# Editing an antibody Fv against a DUF2695 domain-containing protein

The starting design was an antibody Fv set against an acidic surface of helices and loops on a DUF2695 domain-containing protein from Cytophagales. Its structures and all outcomes below were computed, and no affinity was measured.

Target sequence: MSAKDEKQKRKALLNSFKQQQRDEKLAGLPLPLTELKALFDYLDEELSETDCDDTLLLTKQFLQKRNLPVTTVTEWLGDHGGYCDCEVLANVEEKFEDVL

Starting design: VH: EVQLVESGGGLVQPGGSLRLSCAASGFNISYKYVHWVRQAPGKGLEWVASIRGRRDRTSYADSVKGRFTISADTSKNTAYLQMNSLRAEDTAVYYCARDGFDPDVPGSDHKALAYWGQGTLVTVSS VL: DIQMTQSPSSLSASVGDRVTITCRASQSIRNRLAWYQQKPGKAPKLLIYSASNLHSGVPSRFSGSRSGTDFTLTISSLQPEDFATYYCQQGSKIPTFGQGTKVEIK

This is the structural model for those sequences.
């Protein structure tokens, strides 16, 4: 077994690990991925016209209008660094960029 | 590793223009805000402008609105600060900075700026 | 805008002293407060985020606390490398900084 073969085996194992991490992210979502993408787009648009008030006001408005589970989703956002509307974009969207 | 490198500073006359660059590596400026913060000689820190590359979401300090334009080229992972109608009071070291959010640390990064470039000097003088 | 009133503007201290620097926010910012150290010719260095959390690689002699809109940075035993200027910064809205506190050798 050559050193080149061992290097390629380690690379394949790393790639399999990365794929498992992405699959776990998708399985853990508290709403459909399409709705999560729509949330990010909504916040991006609304925050271009109004300042973030250091709350999840716009996020909650989006979730209510679409009949999504507000408490479950906002708790999940907080677990991923989204404590206000601007943090949902700055922290949560970045964390999930590999599945978007 | 996250790195930010400013460039483009120099000497310019009042009323002139200058374009600063902030080359980013280790993260994607499409999804993170990049901030410009300046420091006049012997003075404190002043936030200037911020951009998130996705949809070019920008904000500006009142002191620079209408004169400065922040932009991003996501293909080069670089933010720019176009400074027009420069005044003597714009003389400063200009830093670019990013928050320290770490998804593996619960409660990390409440908009604290963990990553800073080394700065680029802008001197506005006749 | 949220004003950050930092005090004192300067202080003189000896190695080993306990040093306390304060910032007051003009309105509630919850725990959205950071502390920075800056040495001449260098970029600011993050010390404390979220009012009381020590940034990675920062010595444990640095600590931060909050009481309402009053925030405190404490250096428990000043070291020679701690002579610098310190800034607070709020992140609740558009970032604003305190005026700075210069810590000088006595």
């Amino acid at each position: 077994m050559s050193a080149k073969d061992e290097k390629q085996k380690r690379k394949a194992l790393l790639n399999s690990f990365k794929q498992q991490q992405r699959d776990e992210k998708l399985a853990g979502l508290p709403l459909p991925l399409t709705e999560l993408k729509a949330l990010f787009d909504y916040l991006d648009e609304e925050l271009s016209e109004t300042d973030c008030d250091d709350t999840l006001l716009l996020t909650k408005q989006f979730l209510q209008k679409r009949n999504l589970p507000v408490t479950t989703v906002t708790e999940w956002l907080g677990d991923h660094g989204g404590y206000c509307d601007c943090e949902v974009l700055a922290n949560v969207e970045e964390k999930f960029e590999d599945v978007l | 590793e996250v790195q930010l490198v400013e460039s483009g500073g120099g000497l310019v006359q009042p009323g002139g223009s200058l374009r600063l660059s902030c080359a980013a590596s280790g993260f994607n400026i499409s999804y993170k805000y990049v901030h410009w913060v300046r420091q006049a000689p012997g003075k404190g820190l002043e936030w200037v402008a911020s951009i998130r590359g996705r949809r070019d979401r920008t904000s500006y300090a009142d002191s620079v609105k209408g004169r400065f334009t922040i932009s991003a080229d996501t293909s080069k992972n670089t933010a720019y600060l176009q400074m027009n109608s420069l005044r003597a009071e714009d003389t400063a070291v200009y830093y670019c900075a990013r928050d320290g959010f770490d998804p593996d640390v619960p409660g990390s990064d409440h908009k604290a700026l963990a990553y800073w470039g080394q700065g680029t000097l802008v001197t506005v003088s006749s | 805008d949220i004003q950050m009133t930092q005090s004192p503007s300067s202080l003189s201290a000896s190695v080993g002293d306990r040093v306390t620097i304060t910032c007051r926010a003009s309105q509630s910012i919850r725990n959205r407060l950071a502390w920075y150290q800056q040495k001449p010719g260098k970029a600011p260095k993050l010390l404390i985020y979220s009012a009381s959390n020590l940034h990675s690689g920062v010595p444990s002699r640095f600590s931060g606390s909050r009481s309402g809109t009053d925030f405190t940075l404490t250096i428990s035993s000043l070291q020679p490398e701690d002579f610098a200027t310190y800034y607070c910064q709020q992140g609740s809205k558009i970032p604003t900084f305190g005026q700075g506190t210069k810590v000088e050798i006595k």

Numbering is sequential along each chain; H: and L: mark heavy- and light-chain residues, and target residues have no prefix.

In CDR-H1, H:Y31 lay against helical residues E93, E94 and E97, while H:K32 paired with E94. The CDR-H2 arginines H:R52, H:R54, H:R55 and H:R57 formed salt bridges among D41, D44 and E93. CDR-H3 rested on G81, N91 and K95, and in CDR-L1, L:R30 and L:R32 both reached loop residue D54. Each candidate was made from, and compared with, the parent sequence, meaning the best design up to that point.

## H:Y33E, H:R55F and L:R32Y

The affinity of the H:Y33E, H:R55F and L:R32Y candidate was estimated to be lower than that of the parent sequence. H:R55 had paired with D41 and D44, and L:R32 with D54 and E87, while H:Y33 had no stable contact. The candidate could not be placed reliably. Removing two positive charges and adding a negative one plausibly suited this acidic surface poorly.

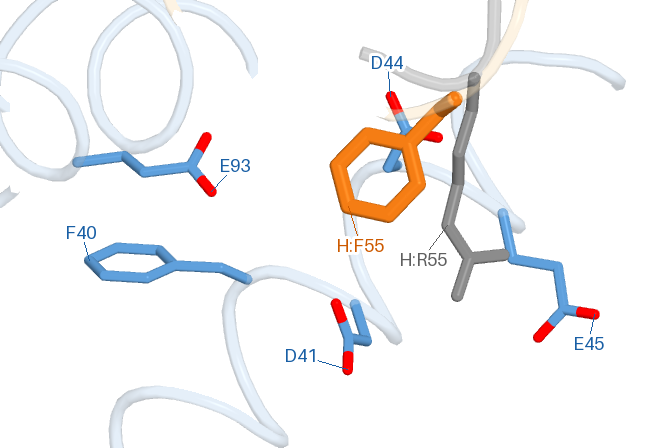
H:R55F beside target F40, D41, D44, E45 and E93, with the old side chain gray, the new one orange and the target's residues blue. Dashes in these pictures mark polar contacts in a single prediction; the text counts only contacts that most of the models share.

## H:R54S

With H:R54S, predicted binding was essentially unaffected, and the edit was not kept. The arginine had formed salt bridges with D41 and E93, which a short, neutral serine cannot do. Neighbouring arginines may have compensated, but the candidate's pose was too uncertain to tell.

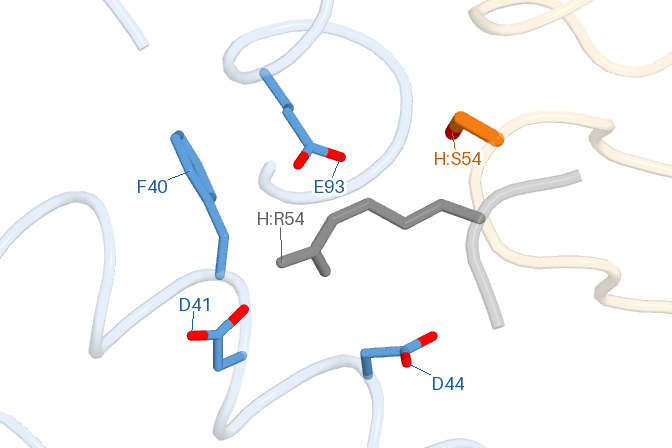
H:R54S with target F40, D41, D44 and E93.

## H:Y31R and H:R55K

When evaluated, H:Y31R with H:R55K was predicted to bind more weakly than the parent sequence. The edits replaced the ring lying on E93, E94 and E97 and the guanidinium group serving D41 and D44. No dependable pose emerged. Since net positive charge rose, charge alone seemed insufficient, and side-chain shape probably mattered too.

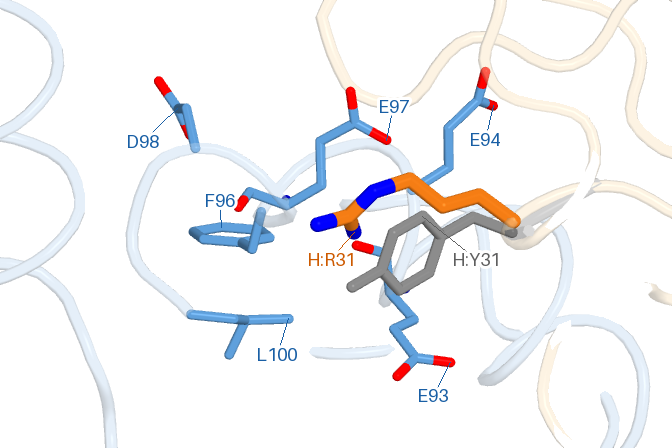
H:Y31R laid onto the earlier pose, with target E93, E94, F96, E97, D98 and L100.

## H:F101V and H:G107Y

For H:F101V with H:G107Y, estimated affinity was far higher than that of the parent sequence, which this candidate replaced. In CDR-H3, H:F101 had covered G81 and N91, whereas the valine held no consistent contact. H:G107 had held none either, but the tyrosine packed on A90 and hydrogen-bonded to N91 through its own backbone.

The pose shifted: L:R32 gained a hydrogen bond to the C52 backbone, while the H:R55 salt bridge to D44, the H:K32 packing on E94 and the L:R30 hydrogen bond to the D54 backbone were lost. Relocating aromatic bulk may have seated the loop better, though neither edit could be credited alone.

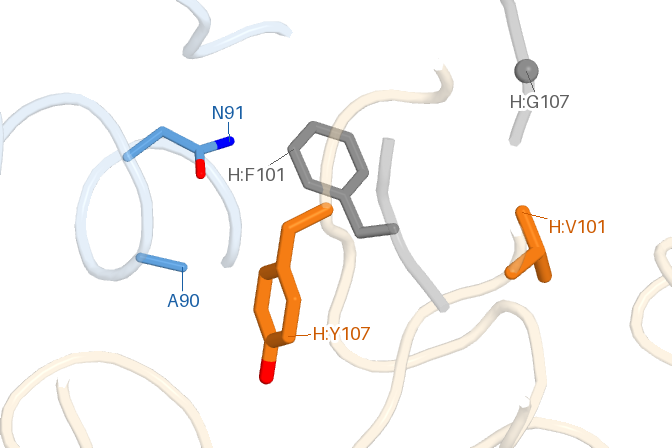
H:F101V and H:G107Y with target A90 and N91, the old binder laid onto the new pose.

## L:S92G

In the case of L:S92G, predicted binding improved, and the candidate became the parent sequence. Both serine and glycine only grazed D51, so the differences lay around them. L:K93 gained packing on E49 and a hydrogen bond to its backbone, and L:R32 settled against D51 while losing its D54 salt bridge. Glycine's flexibility may have let CDR-L3 fit this target loop more closely.

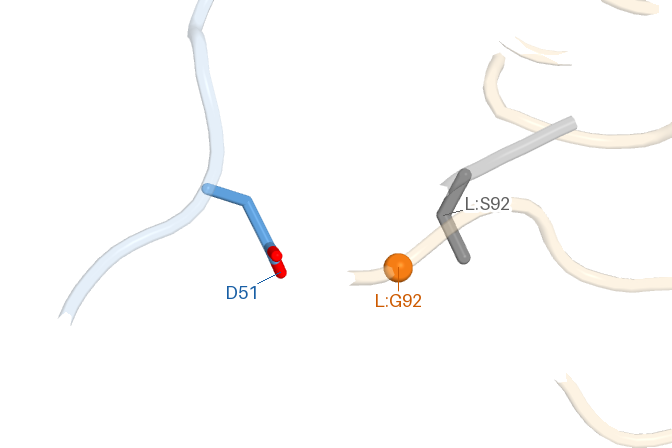
L:S92G beside target D51.

## L:K93N

On evaluation, L:K93N was expected to bind about as strongly as the parent sequence and was not adopted. Lysine had hydrogen-bonded to the backbones of S48 and E49. The shorter asparagine bonded instead to those of L47 and T50, and also engaged D51, while the bond from its own backbone to D51 persisted. One polar network apparently substituted for another.

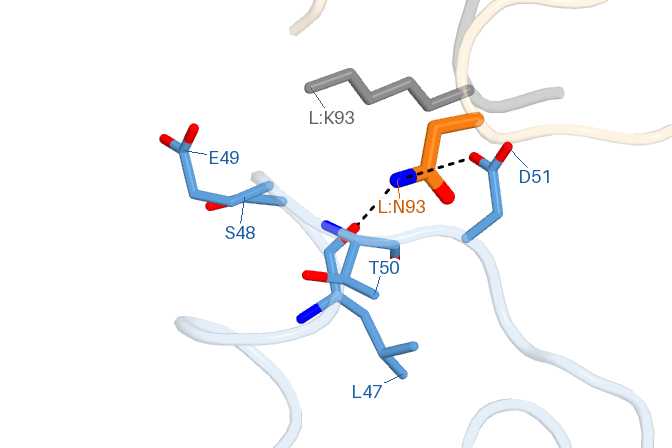
L:K93N with target L47, S48, E49, T50 and D51.

## H:H110N and L:H55Y

The H:H110N and L:H55Y candidate had a lower estimated affinity than the parent sequence. H:H110, in CDR-H3, had hydrogen-bonded to D54 and packed on C84; asparagine sustained neither contact, and the H:Y107 backbone lost its bond to E87. L:55, in CDR-L2, had no lasting target contact with either residue, making the heavy-chain edit the likelier cause.

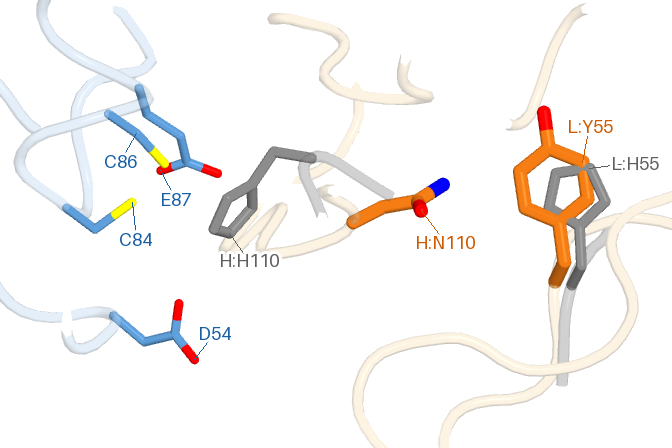
H:H110N and L:H55Y with target D54, C84, C86 and E87.

## H:N28S, H:H110N and L:K93N

Under H:N28S, H:H110N and L:K93N together, predicted binding suffered. H:28 remained marginal, near E94, and L:N93 repeated its earlier hydrogen bonds. This time H:N110 packed against C86 and E87, but it still missed D54. The H:Y107 bond to E87 vanished again, along with the L:R32 packing on D51. The new packing apparently did not make up for these losses.

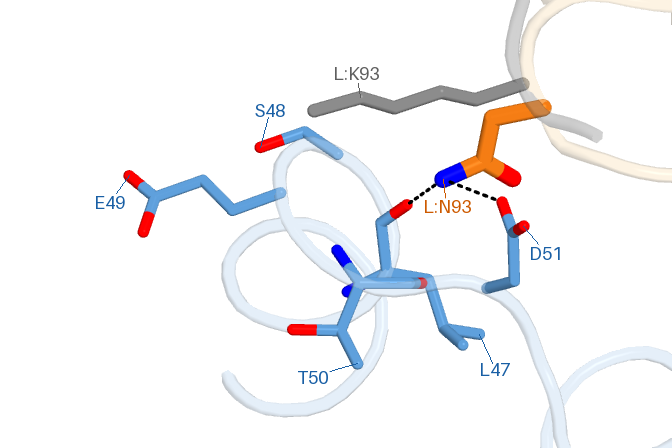
L:K93N with target L47, S48, E49, T50 and D51.

## H:R52E, H:D102E and H:Y107F

The candidate carrying H:R52E, H:D102E and H:Y107F was predicted to bind far more weakly than the parent sequence. H:R52 had held L89 and paired with E93, H:D102 had skimmed N91, and H:Y107 had by now come to rest on D54 and Y83. No trustworthy pose was found. Charge reversal beside E93 was a likely source of repulsion, although the longer acid and the missing hydroxyl could have contributed.

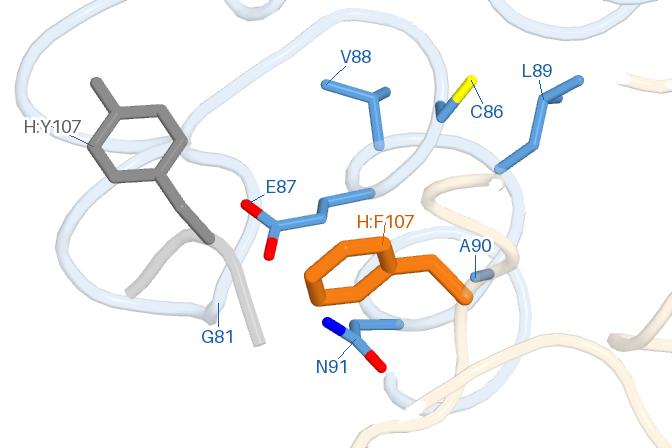
H:Y107F laid onto the earlier pose, with target G81, C86, E87, V88, L89, A90 and N91.

## H:H110N

The affinity estimated for H:H110N alone was lower than that of the parent sequence. The contacts with D54 and C84 disappeared, as did the H:Y107 backbone bond to E87, and H:D109 came close to the like-charged D54. This isolated a cost that the earlier combinations had suggested. The imidazole probably supplied both the reach to D54 and the bulk to hold CDR-H3 in position.

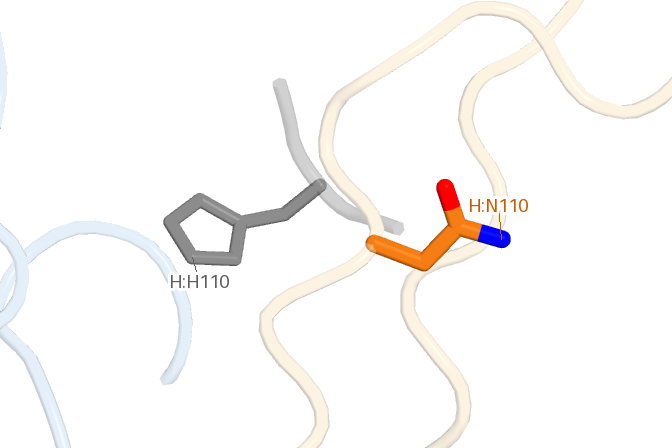
H:H110N, the old binder laid onto the new pose, with no target residue close enough to draw.

## H:Y31N

With H:Y31N, predicted binding suffered greatly. Tyrosine had stretched across E93, E94 and E97 and hydrogen-bonded to E97, whereas asparagine merely brushed the latter two. More distant contacts also lapsed, including the packing that H:V101 had acquired on A90 and the H:Y107 bond to E87. The ring, lying over the glutamates' aliphatic stems, seemed to steady the wider interface.

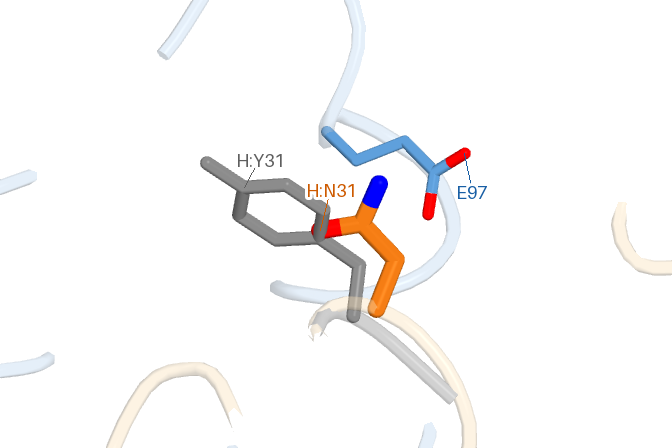
H:Y31N with target E97, the old binder laid onto the new pose.

## H:R55T and L:G92N

Once evaluated, H:R55T with L:G92N was expected to bind much more weakly than the parent sequence. H:R55 had packed on F40, D41 and D44 and bridged D41 and E93, while L:G92 sat at the edge of D51. The candidate's placement was uncertain. Threonine lacks arginine's reach and charge, and asparagine removed the glycine that had helped earlier, so either edit could have been responsible.

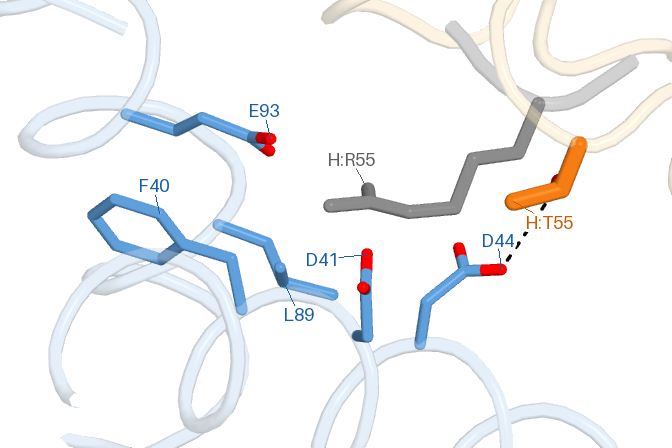
H:R55T with target F40, D41, D44, L89 and E93.

## H:V105I

The H:V105I candidate's estimated affinity was close to that of the parent sequence, which was retained. Valine had only a glancing contact with E87, and isoleucine extended this to Y83. The extra carbon at this peripheral CDR-H3 position probably buried too little surface to matter.

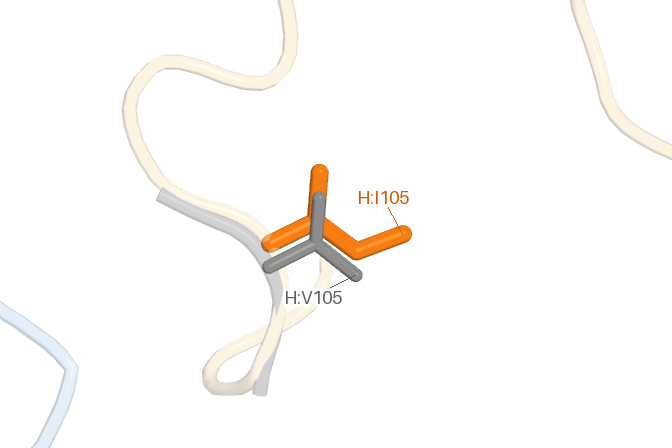
H:V105I, with no target residue close enough to draw.

## H:D102N, L:K93N and L:I94R

For H:D102N, L:K93N and L:I94R, predicted binding improved, and all three were carried into the parent sequence. H:102 still only grazed N91, and L:94 had no persistent contact before or after. L:N93 exchanged the lysine's bonds to S48 and E49 for one to the L47 backbone, keeping its backbone bond to D51.

These contacts did not explain the gain. Because L:K93N alone had made little difference, removing an acid and adding an arginine may have helped through longer-range attraction to the acidic target.

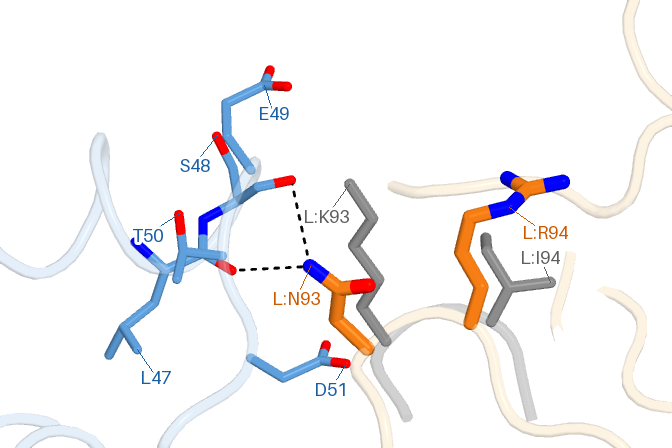
L:K93N and L:I94R with target L47, S48, E49, T50 and D51.

## H:N28S, H:Y107P and H:H110N

Evaluation of H:N28S, H:Y107P and H:H110N predicted far weaker binding than for the parent sequence. H:S28 drifted from E94 and E97, proline lay against G81 and N91 where tyrosine had covered Y83, and H:N110 lost the D54 bond. The pose moved, costing H:R57 its E45 salt bridge and H:K32 its packing on A90. Losing two rings while constraining the backbone may have reshaped CDR-H3.

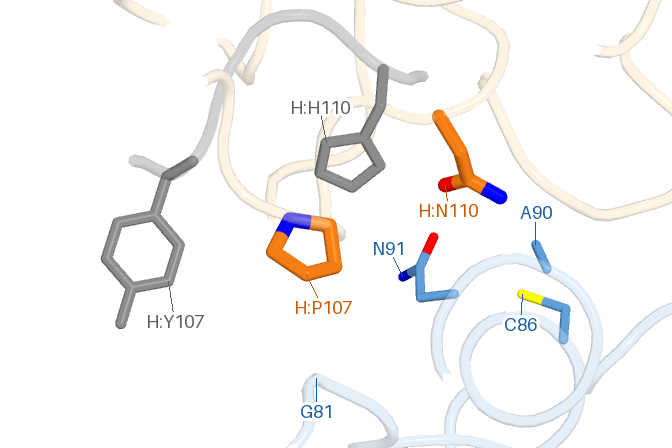
H:Y107P and H:H110N with target G81, C86, A90 and N91, the old binder laid onto the new pose.

## H:Y31E, H:Y33P and H:V105Y

Estimated affinity with H:Y31E, H:Y33P and H:V105Y was far below that of the parent sequence. Of the replaced residues, only H:Y31 had substantial contacts, with E93, E94 and E97, and the candidate yielded no reliable pose. A glutamate facing these acids would be expected to repel them, though proline might also have distorted CDR-H1 and tyrosine crowded CDR-H3.

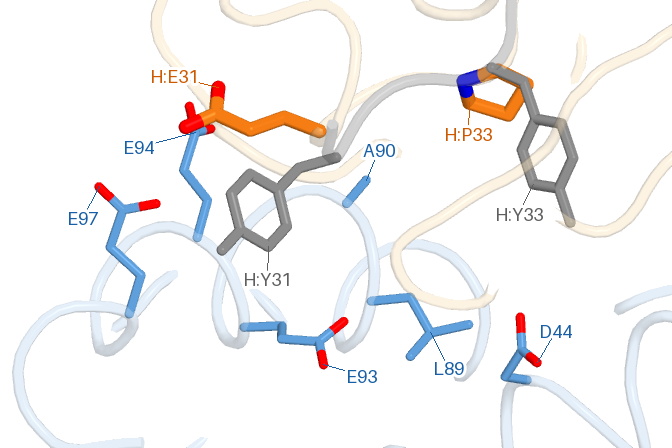
H:Y31E and H:Y33P laid onto the earlier pose, with target D44, L89, A90, E93, E94 and E97.

## H:R57S and H:K111W

As for H:R57S with H:K111W, predicted binding suffered severely. H:R57 had paired with D44 and E45 and rested on S48; serine managed only a hydrogen bond to D44. In CDR-H3, tryptophan brushed D54 where lysine had made no regular contact. H:R52 and H:R55 gained salt bridges to D44, but these apparently could not offset edits that removed two positive charges.

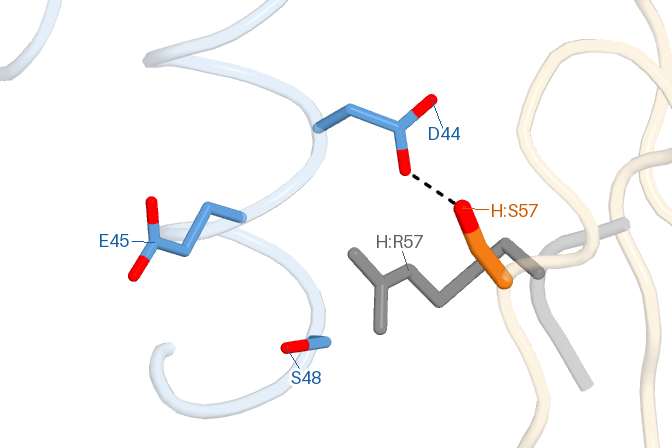
H:R57S with target D44, E45 and S48.

## H:R55P, H:P103L and H:Y107H

When H:R55P, H:P103L and H:Y107H were evaluated, the candidate was predicted to bind far more weakly than the parent sequence. Proline at H:55 kept contact with D44 but gave up F40 and the salt bridges to D41 and E93. H:L103 still packed on N91, and H:H107 stayed on Y83 while bonding to E87 through its backbone. The lost arginine was thus the most visible explanation, though it was not isolated.

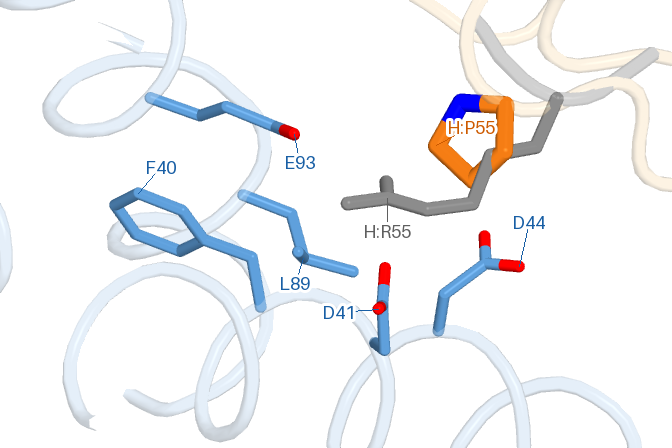
H:R55P with target F40, D41, D44, L89 and E93.

## The resulting design

The best design overall carried H:F101V, H:D102N, H:G107Y, L:S92G, L:K93N and L:I94R. It was predicted to bind far better than the starting design, and its interface was modelled with confidence.

Final design: VH: EVQLVESGGGLVQPGGSLRLSCAASGFNISYKYVHWVRQAPGKGLEWVASIRGRRDRTSYADSVKGRFTISADTSKNTAYLQMNSLRAEDTAVYYCARDGVNPDVPYSDHKALAYWGQGTLVTVSS VL: DIQMTQSPSSLSASVGDRVTITCRASQSIRNRLAWYQQKPGKAPKLLIYSASNLHSGVPSRFSGSRSGTDFTLTISSLQPEDFATYYCQQGGNRPTFGQGTKVEIK

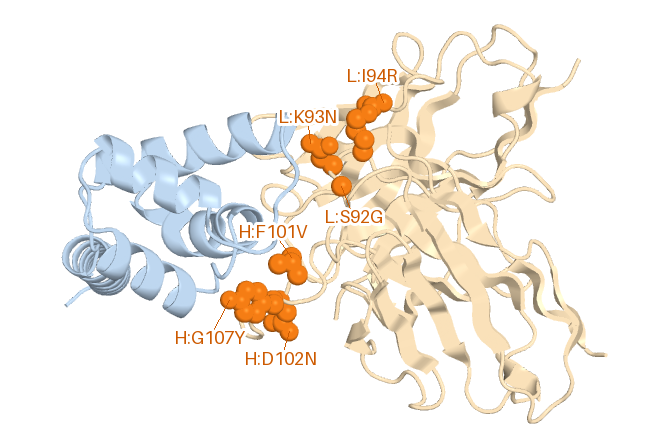
The whole final complex, with the target pale blue, the binder pale orange and side chains that differ from the start as orange spheres.

## What the predictions favored against this target

On the acidic helices, the predictions favored long, positive side chains: H:R52 at E93, H:R55 across D41 and E93, and H:R57 at D44 and E45. Every candidate replacing one of these fared worse, although always with other edits present. H:K32 paired with E94 but was never varied, and H:R54 appeared replaceable, with some doubt. Single edits gave firmer support to two rings, H:Y31 along E93, E94 and E97, and H:H110 reaching D54.

Over Y83 and A90, the favored CDR-H3 combined tyrosine at H:107 with valine at H:101. Beside the target stretch from L47 to D51, the predictions preferred glycine at L:92 and accepted either lysine or asparagine as a hydrogen-bonding residue at L:93. Less negative charge at the periphery also appeared useful. They argued against shrinking H:Y31 or H:H110 and, less directly, against introducing acids opposite the target's carboxylates or prolines into the contacting loops.